The target, a DUF192 domain-containing protein from Alphaproteobacteria: MILHTASGVHRIDIEVAESDQEKAYGLMFRRSLGDDQGMLFPYPTAHEITMWMRNTFIPLDMIFIRADGIVHRVETDTEPHSERIIGSQGDVTGVLEMKAGSARRLGIKPGDRVEHSHFKAAAKR

The starting binder, a nanobody numbered sequentially along its chain: QVQLQESGGGLVQAGGSLRLSCAASGSTSSINVTGWYRQAPGKEREFVAGILSDGSTIYADSVKGRFTISRDNDTVYLQMNSLKPEDTAVYYCAANTNPYILAHLLFDYWGQGTQVTVSS

Here is the predicted structure of the unmutated complex.
Amino acid sequence: MILHTASGVHRIDIEVAESDQEKAYGLMFRRSLGDDQGMLFPYPTAHEITMWMRNTFIPLDMIFIRADGIVHRVETDTEPHSERIIGSQGDVTGVLEMKAGSARRLGIKPGDRVEHSHFKAAAKR
Amino acid sequence: QVQLQESGGGLVQAGGSLRLSCAASGSTSSINVTGWYRQAPGKEREFVAGILSDGSTIYADSVKGRFTISRDNDTVYLQMNSLKPEDTAVYYCAANTNPYILAHLLFDYWGQGTQVTVSS
């Protein structure tokens, strides 16, 4: 996955949660995540996406991405084990989860562009 | 709407077994995952096990090899073997009906809970 931000072009090594089982599990129980690593949650149809941090041990940044690969919203420094509901606040087709602090370090903001075959394919439809 | 009713809780000695049942009613065809959470006094709710509509299962590490989740029609079972005092909690059945809120096992319907007490 390639991120285009004001600070430059960044390569992220991602796991992809394709199936419902992979999405249900997500990053739950994960004890560490590398600086250049993340998990992509791809969805076939643009929709409001809701997440929480229950059973999630490490703090995360959540990047909500529209069908055209444009960053819609960023939720930073999520609280481990929290039952607080975190929404995309708009229709998106993907969520990228990275360890907390990644969005600040890479300068990820709404309007930034994400390159991955999921979005390129969704945007062309 | 989905309603969930738990049963099968009780008092058991350490090393014993219990089988919890969760009967779902209402719009059960919309259920993506049914699972179990537990909460001991003074602790936060803890995920135990889940079963997806395709039959795949997810277990917390603390219960793997001891607990088995299964489904028969609209009833989900939790077979709990080799019970320990730390398994003492109120066990809640829960269900997810919305795939766009499924991540990290977010559940939108909850039962009232059934008490499990494991004596040493």

The site combined a target helix carrying Asp20, Gln21, Lys23, Ala24 and Tyr25, the loop after it, strand residues such as Phe41 and Glu97, and a loop stretch from Tyr43 to Thr56. The nanobody reached it with CDR3, CDR2 and part of its framework. All structures and binding changes described here were computed, not measured.

The first trial put histidine in place of CDR3's Tyr100, which lay against target Tyr43 and His47 and shared a backbone hydrogen bond with Thr50. Predicted binding was reduced. The variant could not be placed reliably, perhaps because a smaller, more polar ring covers those aromatic neighbors less well.

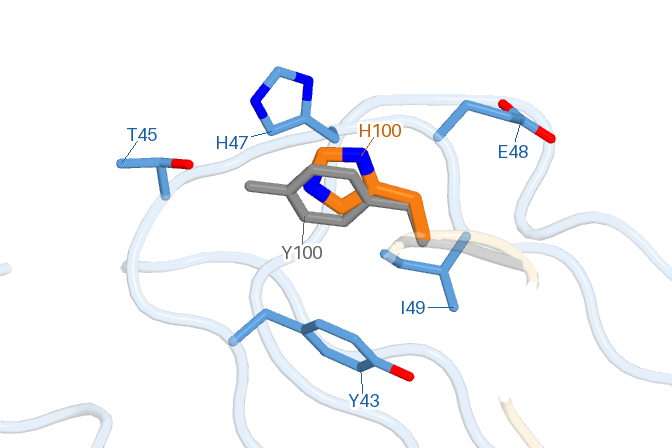
Histidine in place of Tyr100 near target Tyr43 and His47, with the old side chain gray, the new one orange and target residues blue. Here and below, any dashes link polar atoms that lie close in one sampled model; some don't hold up in repeat predictions, and the text doesn't count them.

Next came tryptophan in place of Leu106, a CDR3 residue nestled among target Thr50, Met51, Trp52 and Ile85. This variant was predicted to bind more weakly. Its position on the target was uncertain, and the double ring may be too large for a space that suits leucine.

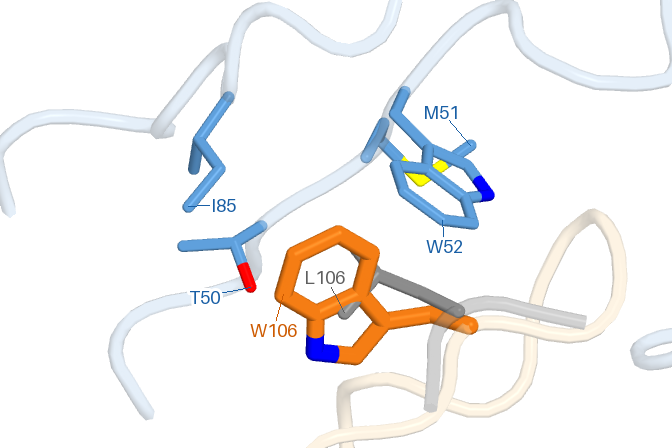
Tryptophan in place of Leu106, with target Thr50, Met51, Trp52 and Ile85.

The third trial tried methionine in place of CDR3's Ile101, which rested on target Thr50. The edit was expected to enhance affinity, and the variant became the working design. Methionine only grazed Thr50, and a salt bridge from framework Arg45 to target Glu83 disappeared, so the contacts do not explain the gain.

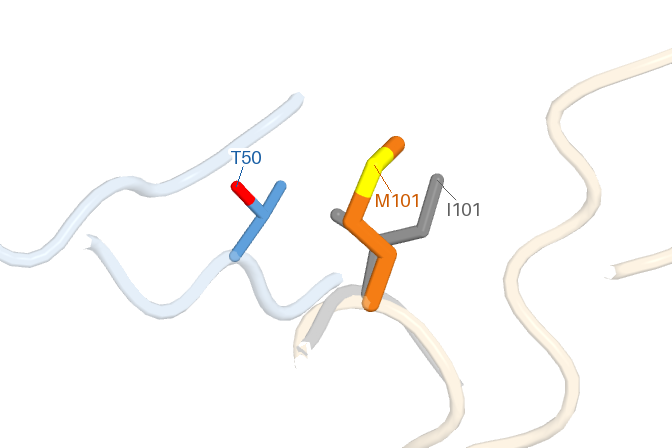
Methionine in place of Ile101, beside target Thr50.

The fourth trial combined phenylalanine in place of Leu52 with glutamate in place of Ala103. At that stage Leu52, in CDR2, touched target Gln21, while Ala103, in CDR3, touched Phe41 and Met51. Predicted binding improved, and both edits were carried forward.

Phe52 reached target Ala24 as well as Gln21. Glu103 kept alanine's contacts and hydrogen-bonded to target Tyr43, though it sat near the like charge of Glu97. Elsewhere, the Arg45 salt bridge returned and binder His104 and Trp110 settled against target Trp52, while His104 lost a backbone hydrogen bond to target Lys23. Broader packing or the new side-chain bond could have helped, but neither edit was tested alone.

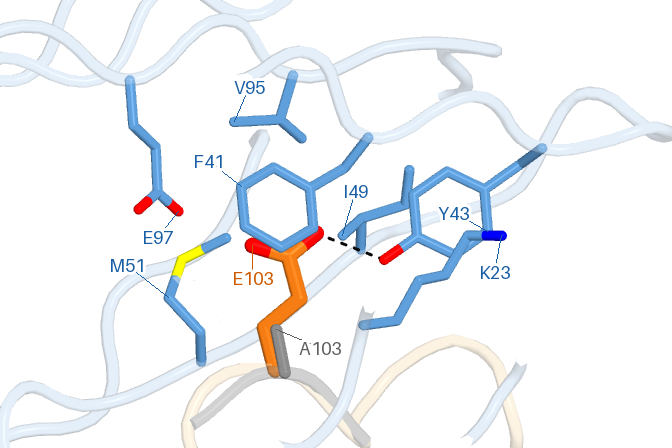
Glutamate in place of Ala103, with target Phe41, Tyr43, Met51 and Glu97.

Another pair followed: asparagine in place of CDR2's Ser56, which hydrogen-bonded to target Gln21, and phenylalanine in place of CDR3's Leu102, which lay on target Asp20 and Ala24. Together they were expected to reduce affinity sharply. No dependable complex emerged. Either larger side chain might have crowded the helix, and their effects cannot be separated.

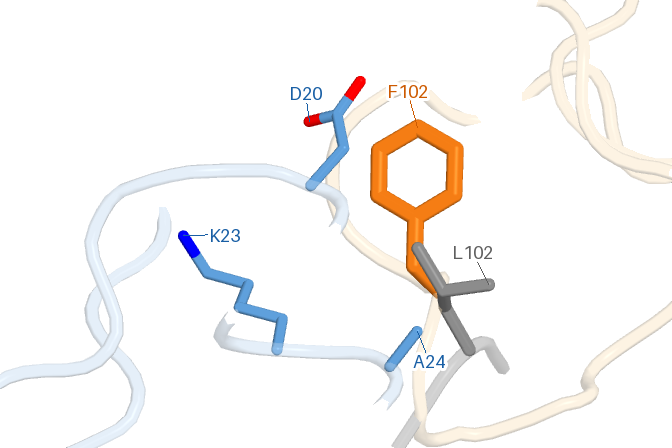
Phenylalanine in place of Leu102, with target Asp20, Lys23 and Ala24.

The sixth trial put methionine in place of Tyr100 and lysine in place of Glu103. The tyrosine still leaned on target Tyr43 and His47, and the glutamate contacted Phe41, Met51 and Tyr43. Predicted binding fell steeply, leaving no trustworthy structure. Lysine might seem a natural partner for target Glu97, but any such benefit did not rescue a variant that also lacked the ring at 100.

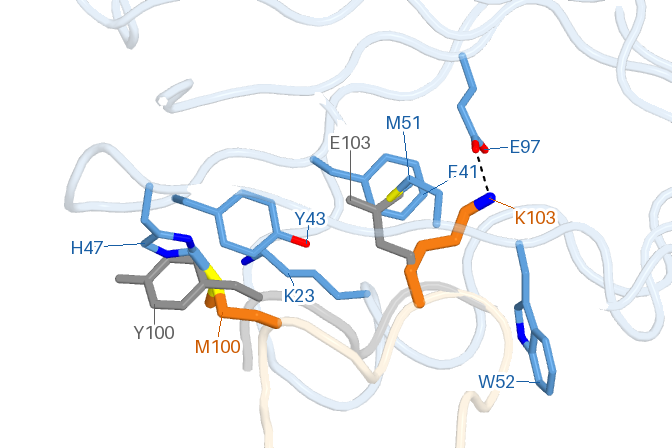
Lysine in place of Glu103 and methionine in place of Tyr100, with target Phe41, Tyr43, His47 and Glu97.

Leucine in place of Tyr100 then changed that contact with target Tyr43 and His47 on its own. The variant was predicted to bind far more weakly, with no well-defined placement. Histidine, methionine and leucine had now all appeared here in poorer designs, suggesting that neither a small ring nor hydrophobicity alone substitutes for tyrosine's broad aromatic face and hydroxyl.

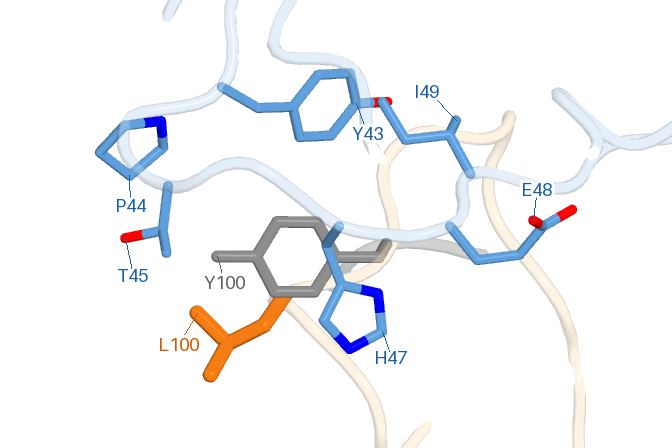
Leucine in place of Tyr100, overlaid on the earlier design's pose near target Tyr43 and His47.

The eighth trial paired tyrosine in place of Leu102 with phenylalanine in place of Leu105, both in CDR3. Leu102 touched target Asp20 and Ala24, while Leu105 lay on Ala24 and Met28 and shared a backbone hydrogen bond with Ala24. A large drop in affinity was predicted. The binding arrangement was unresolved, and one or both rings may have been hard to fit beside the helix.

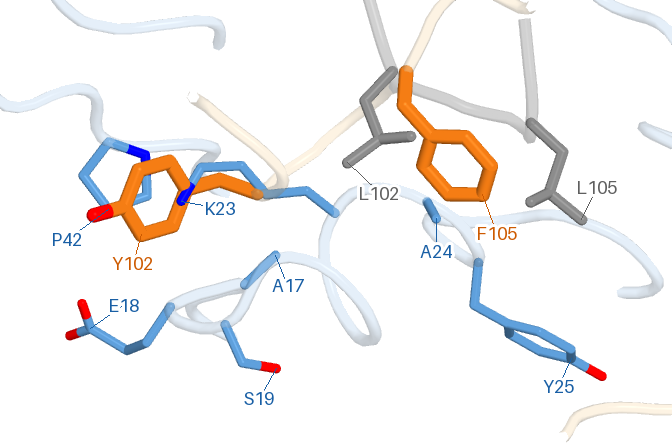
Phenylalanine in place of Leu105 and tyrosine in place of Leu102, overlaid on the earlier design's pose near target Lys23, Ala24 and Tyr25.

Back in CDR2, histidine in place of Phe52 changed the ring resting on target Gln21 and Ala24. Predicted binding was greatly reduced. No reliable complex was available to inspect, but a more polar ring plausibly makes a poorer cover for alanine's methyl group and glutamine's carbon chain.

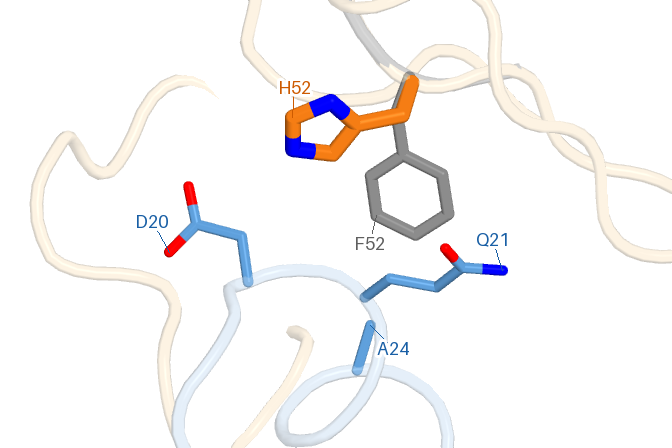
Histidine in place of Phe52, overlaid on the earlier design's pose near target Asp20, Gln21 and Ala24.

The tenth trial took phenylalanine in place of Leu105 alone, at the contact with target Ala24 and Met28. This variant was predicted to bind more tightly and became the working design. Phe105 preserved leucine's packing and backbone bond and added target Tyr25, probably filling a hydrophobic patch more fully. Binder Phe47 also gained contact with target Met28, and binder Asp54 hydrogen-bonded to target Gln21. The eighth trial's loss therefore pointed to Tyr102, alone or in combination with this ring.

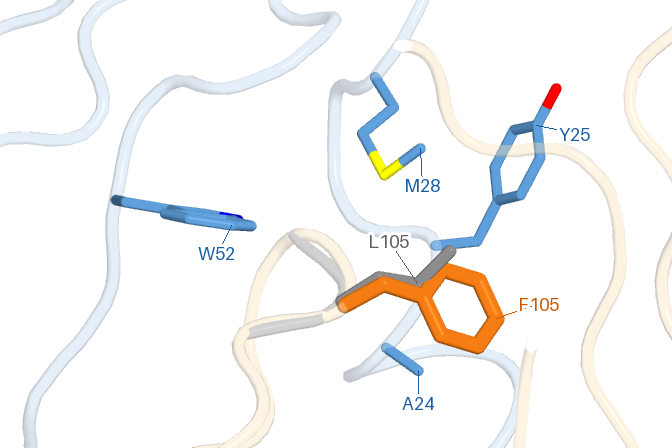
Phenylalanine in place of Leu105, with target Ala24, Tyr25, Met28 and Trp52.

Threonine in place of Asn98 altered a CDR3 residue with no lasting contact with the target. The edit was expected to reduce affinity severely, and the variant found no convincing fit. Direct contacts do not account for this, though asparagine may help hold the loop in shape.

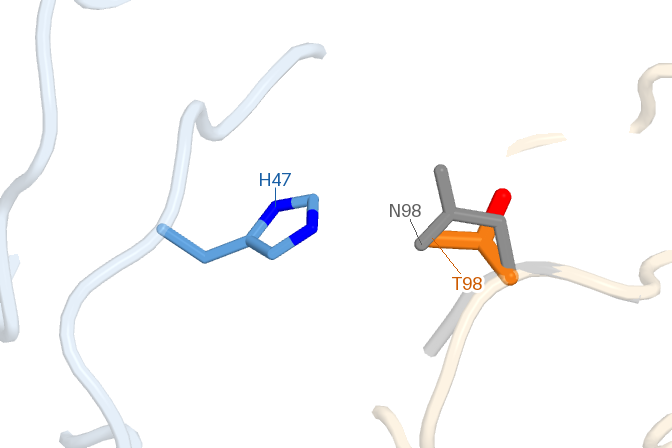
Threonine in place of Asn98, overlaid on the earlier design's pose near target His47.

The twelfth trial put isoleucine in place of CDR1's Asn32, which likewise made no consistent contact with the target. Predicted binding was improved, and the edit joined the working design. Ile32 packed against target Asp20, and binder His104 gained contact with target Leu27. The branched nonpolar side chain probably extended the interface along the helix.

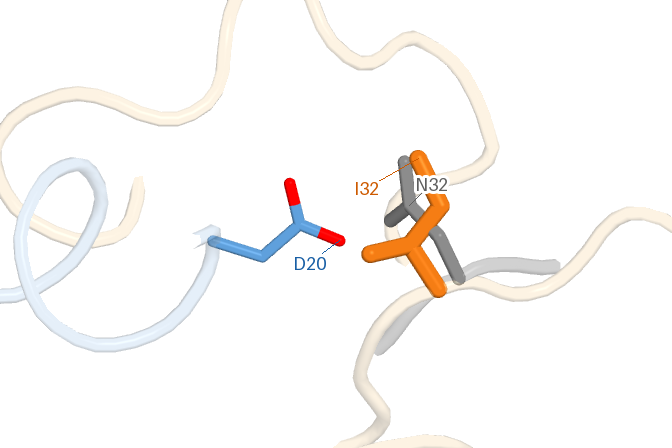
Isoleucine in place of Asn32, beside target Asp20.

Lysine in place of Phe52 came next, where the ring now covered target Asp20, Gln21 and Ala24. Much weaker binding was predicted, and the variant's orientation was unclear. Although Asp20 offered an opposite charge, this result and the histidine one suggest that the position depends on nonpolar packing.

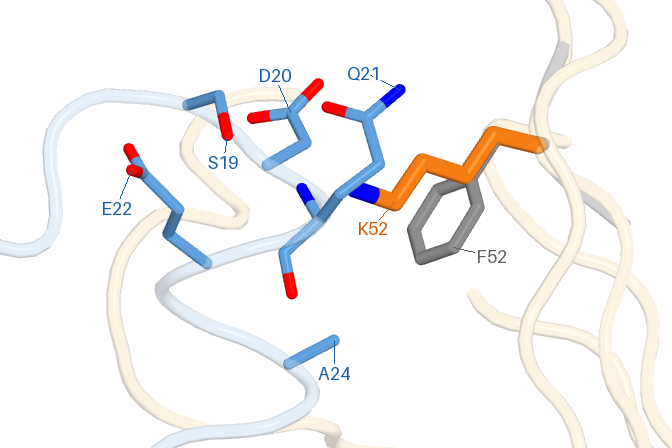
Lysine in place of Phe52, overlaid on the earlier design's pose near target Asp20, Gln21 and Ala24.

The fourteenth trial used isoleucine in place of Leu102, which by then touched target Asp20, Lys23 and Ala24. Predicted binding was essentially unchanged, so leucine stayed. Isoleucine met the same residues, while binder Tyr100 picked up target Ile49 and binder His104 lost target Leu27. An aliphatic side chain of equal size seemed to fit where both variants carrying rings had fared badly.

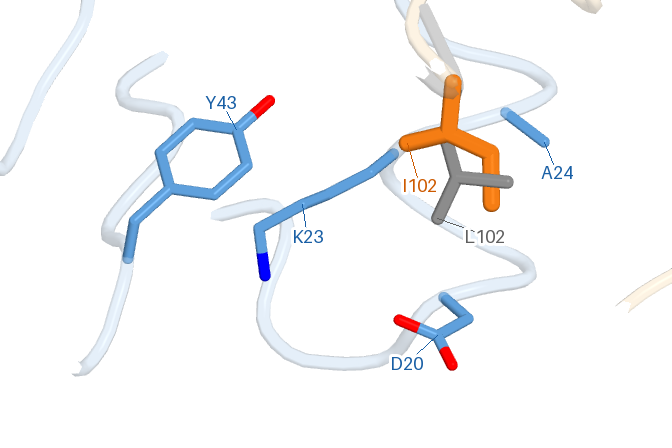
Isoleucine in place of Leu102, with target Asp20, Lys23, Ala24 and Tyr43.

Lysine in place of Pro99 changed a CDR3 residue that just brushed target Tyr43. Expected affinity stayed about level, and the edit was not kept. Lysine skimmed target Tyr43 and Pro44, apparently too lightly to matter.

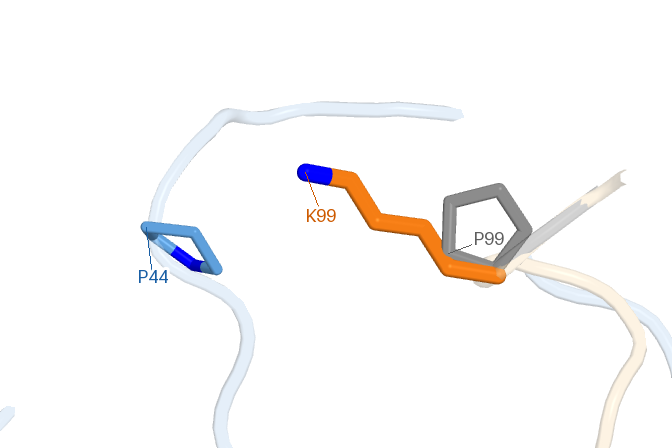
Lysine in place of Pro99, near target Pro44.

The best design overall carried Ile32, Phe52, Met101, Glu103 and Phe105. It was predicted to bind far more tightly than the starting nanobody, through a confidently modelled interface.

Its sequence: QVQLQESGGGLVQAGGSLRLSCAASGSTSSIIVTGWYRQAPGKEREFVAGIFSDGSTIYADSVKGRFTISRDNDTVYLQMNSLKPEDTAVYYCAANTNPYMLEHFLFDYWGQGTQVTVSS

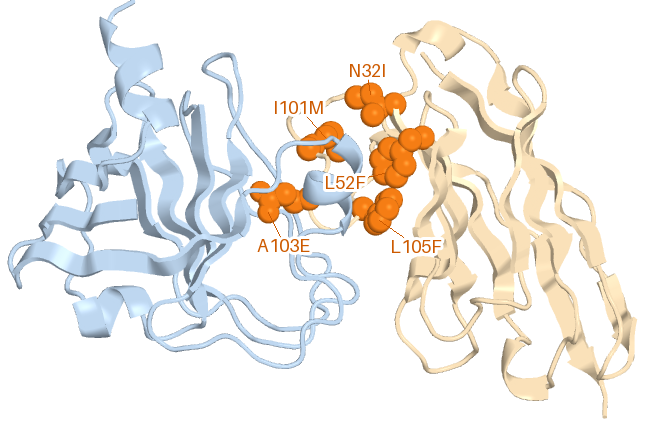
The final complex, with the target pale blue, the binder pale orange and side chains that differ from the start shown as orange spheres.

For this target, the predictions favor nonpolar coverage of the helix: isoleucine at binder position 32, phenylalanine at 52 and 105, and leucine or isoleucine at 102. Along the target's loop stretch, they favor tyrosine at binder position 100 against Tyr43 and His47, and leucine at 106 against Met51, Trp52 and Ile85. Methionine at 101 was preferred for unclear reasons. Glutamate at 103 was supported only alongside Phe52, and its bond to target Tyr43 was absent from the final model.

The modelled interface also rests on binder residues that were never varied. His104 hydrogen-bonds to target Ala24, Leu27, Trp52 and Thr56, framework Glu44 and Arg45 form salt bridges with target Arg54 and Glu83, and framework Phe47 covers target Met28 and Phe29.

The predictions argue against polar or charged replacements at binder position 52, smaller or nonaromatic ones at 100 and tryptophan at 106, and, on evidence from paired edits only, against rings at 102. They also favor keeping Asn98, which mattered despite making no steady contact.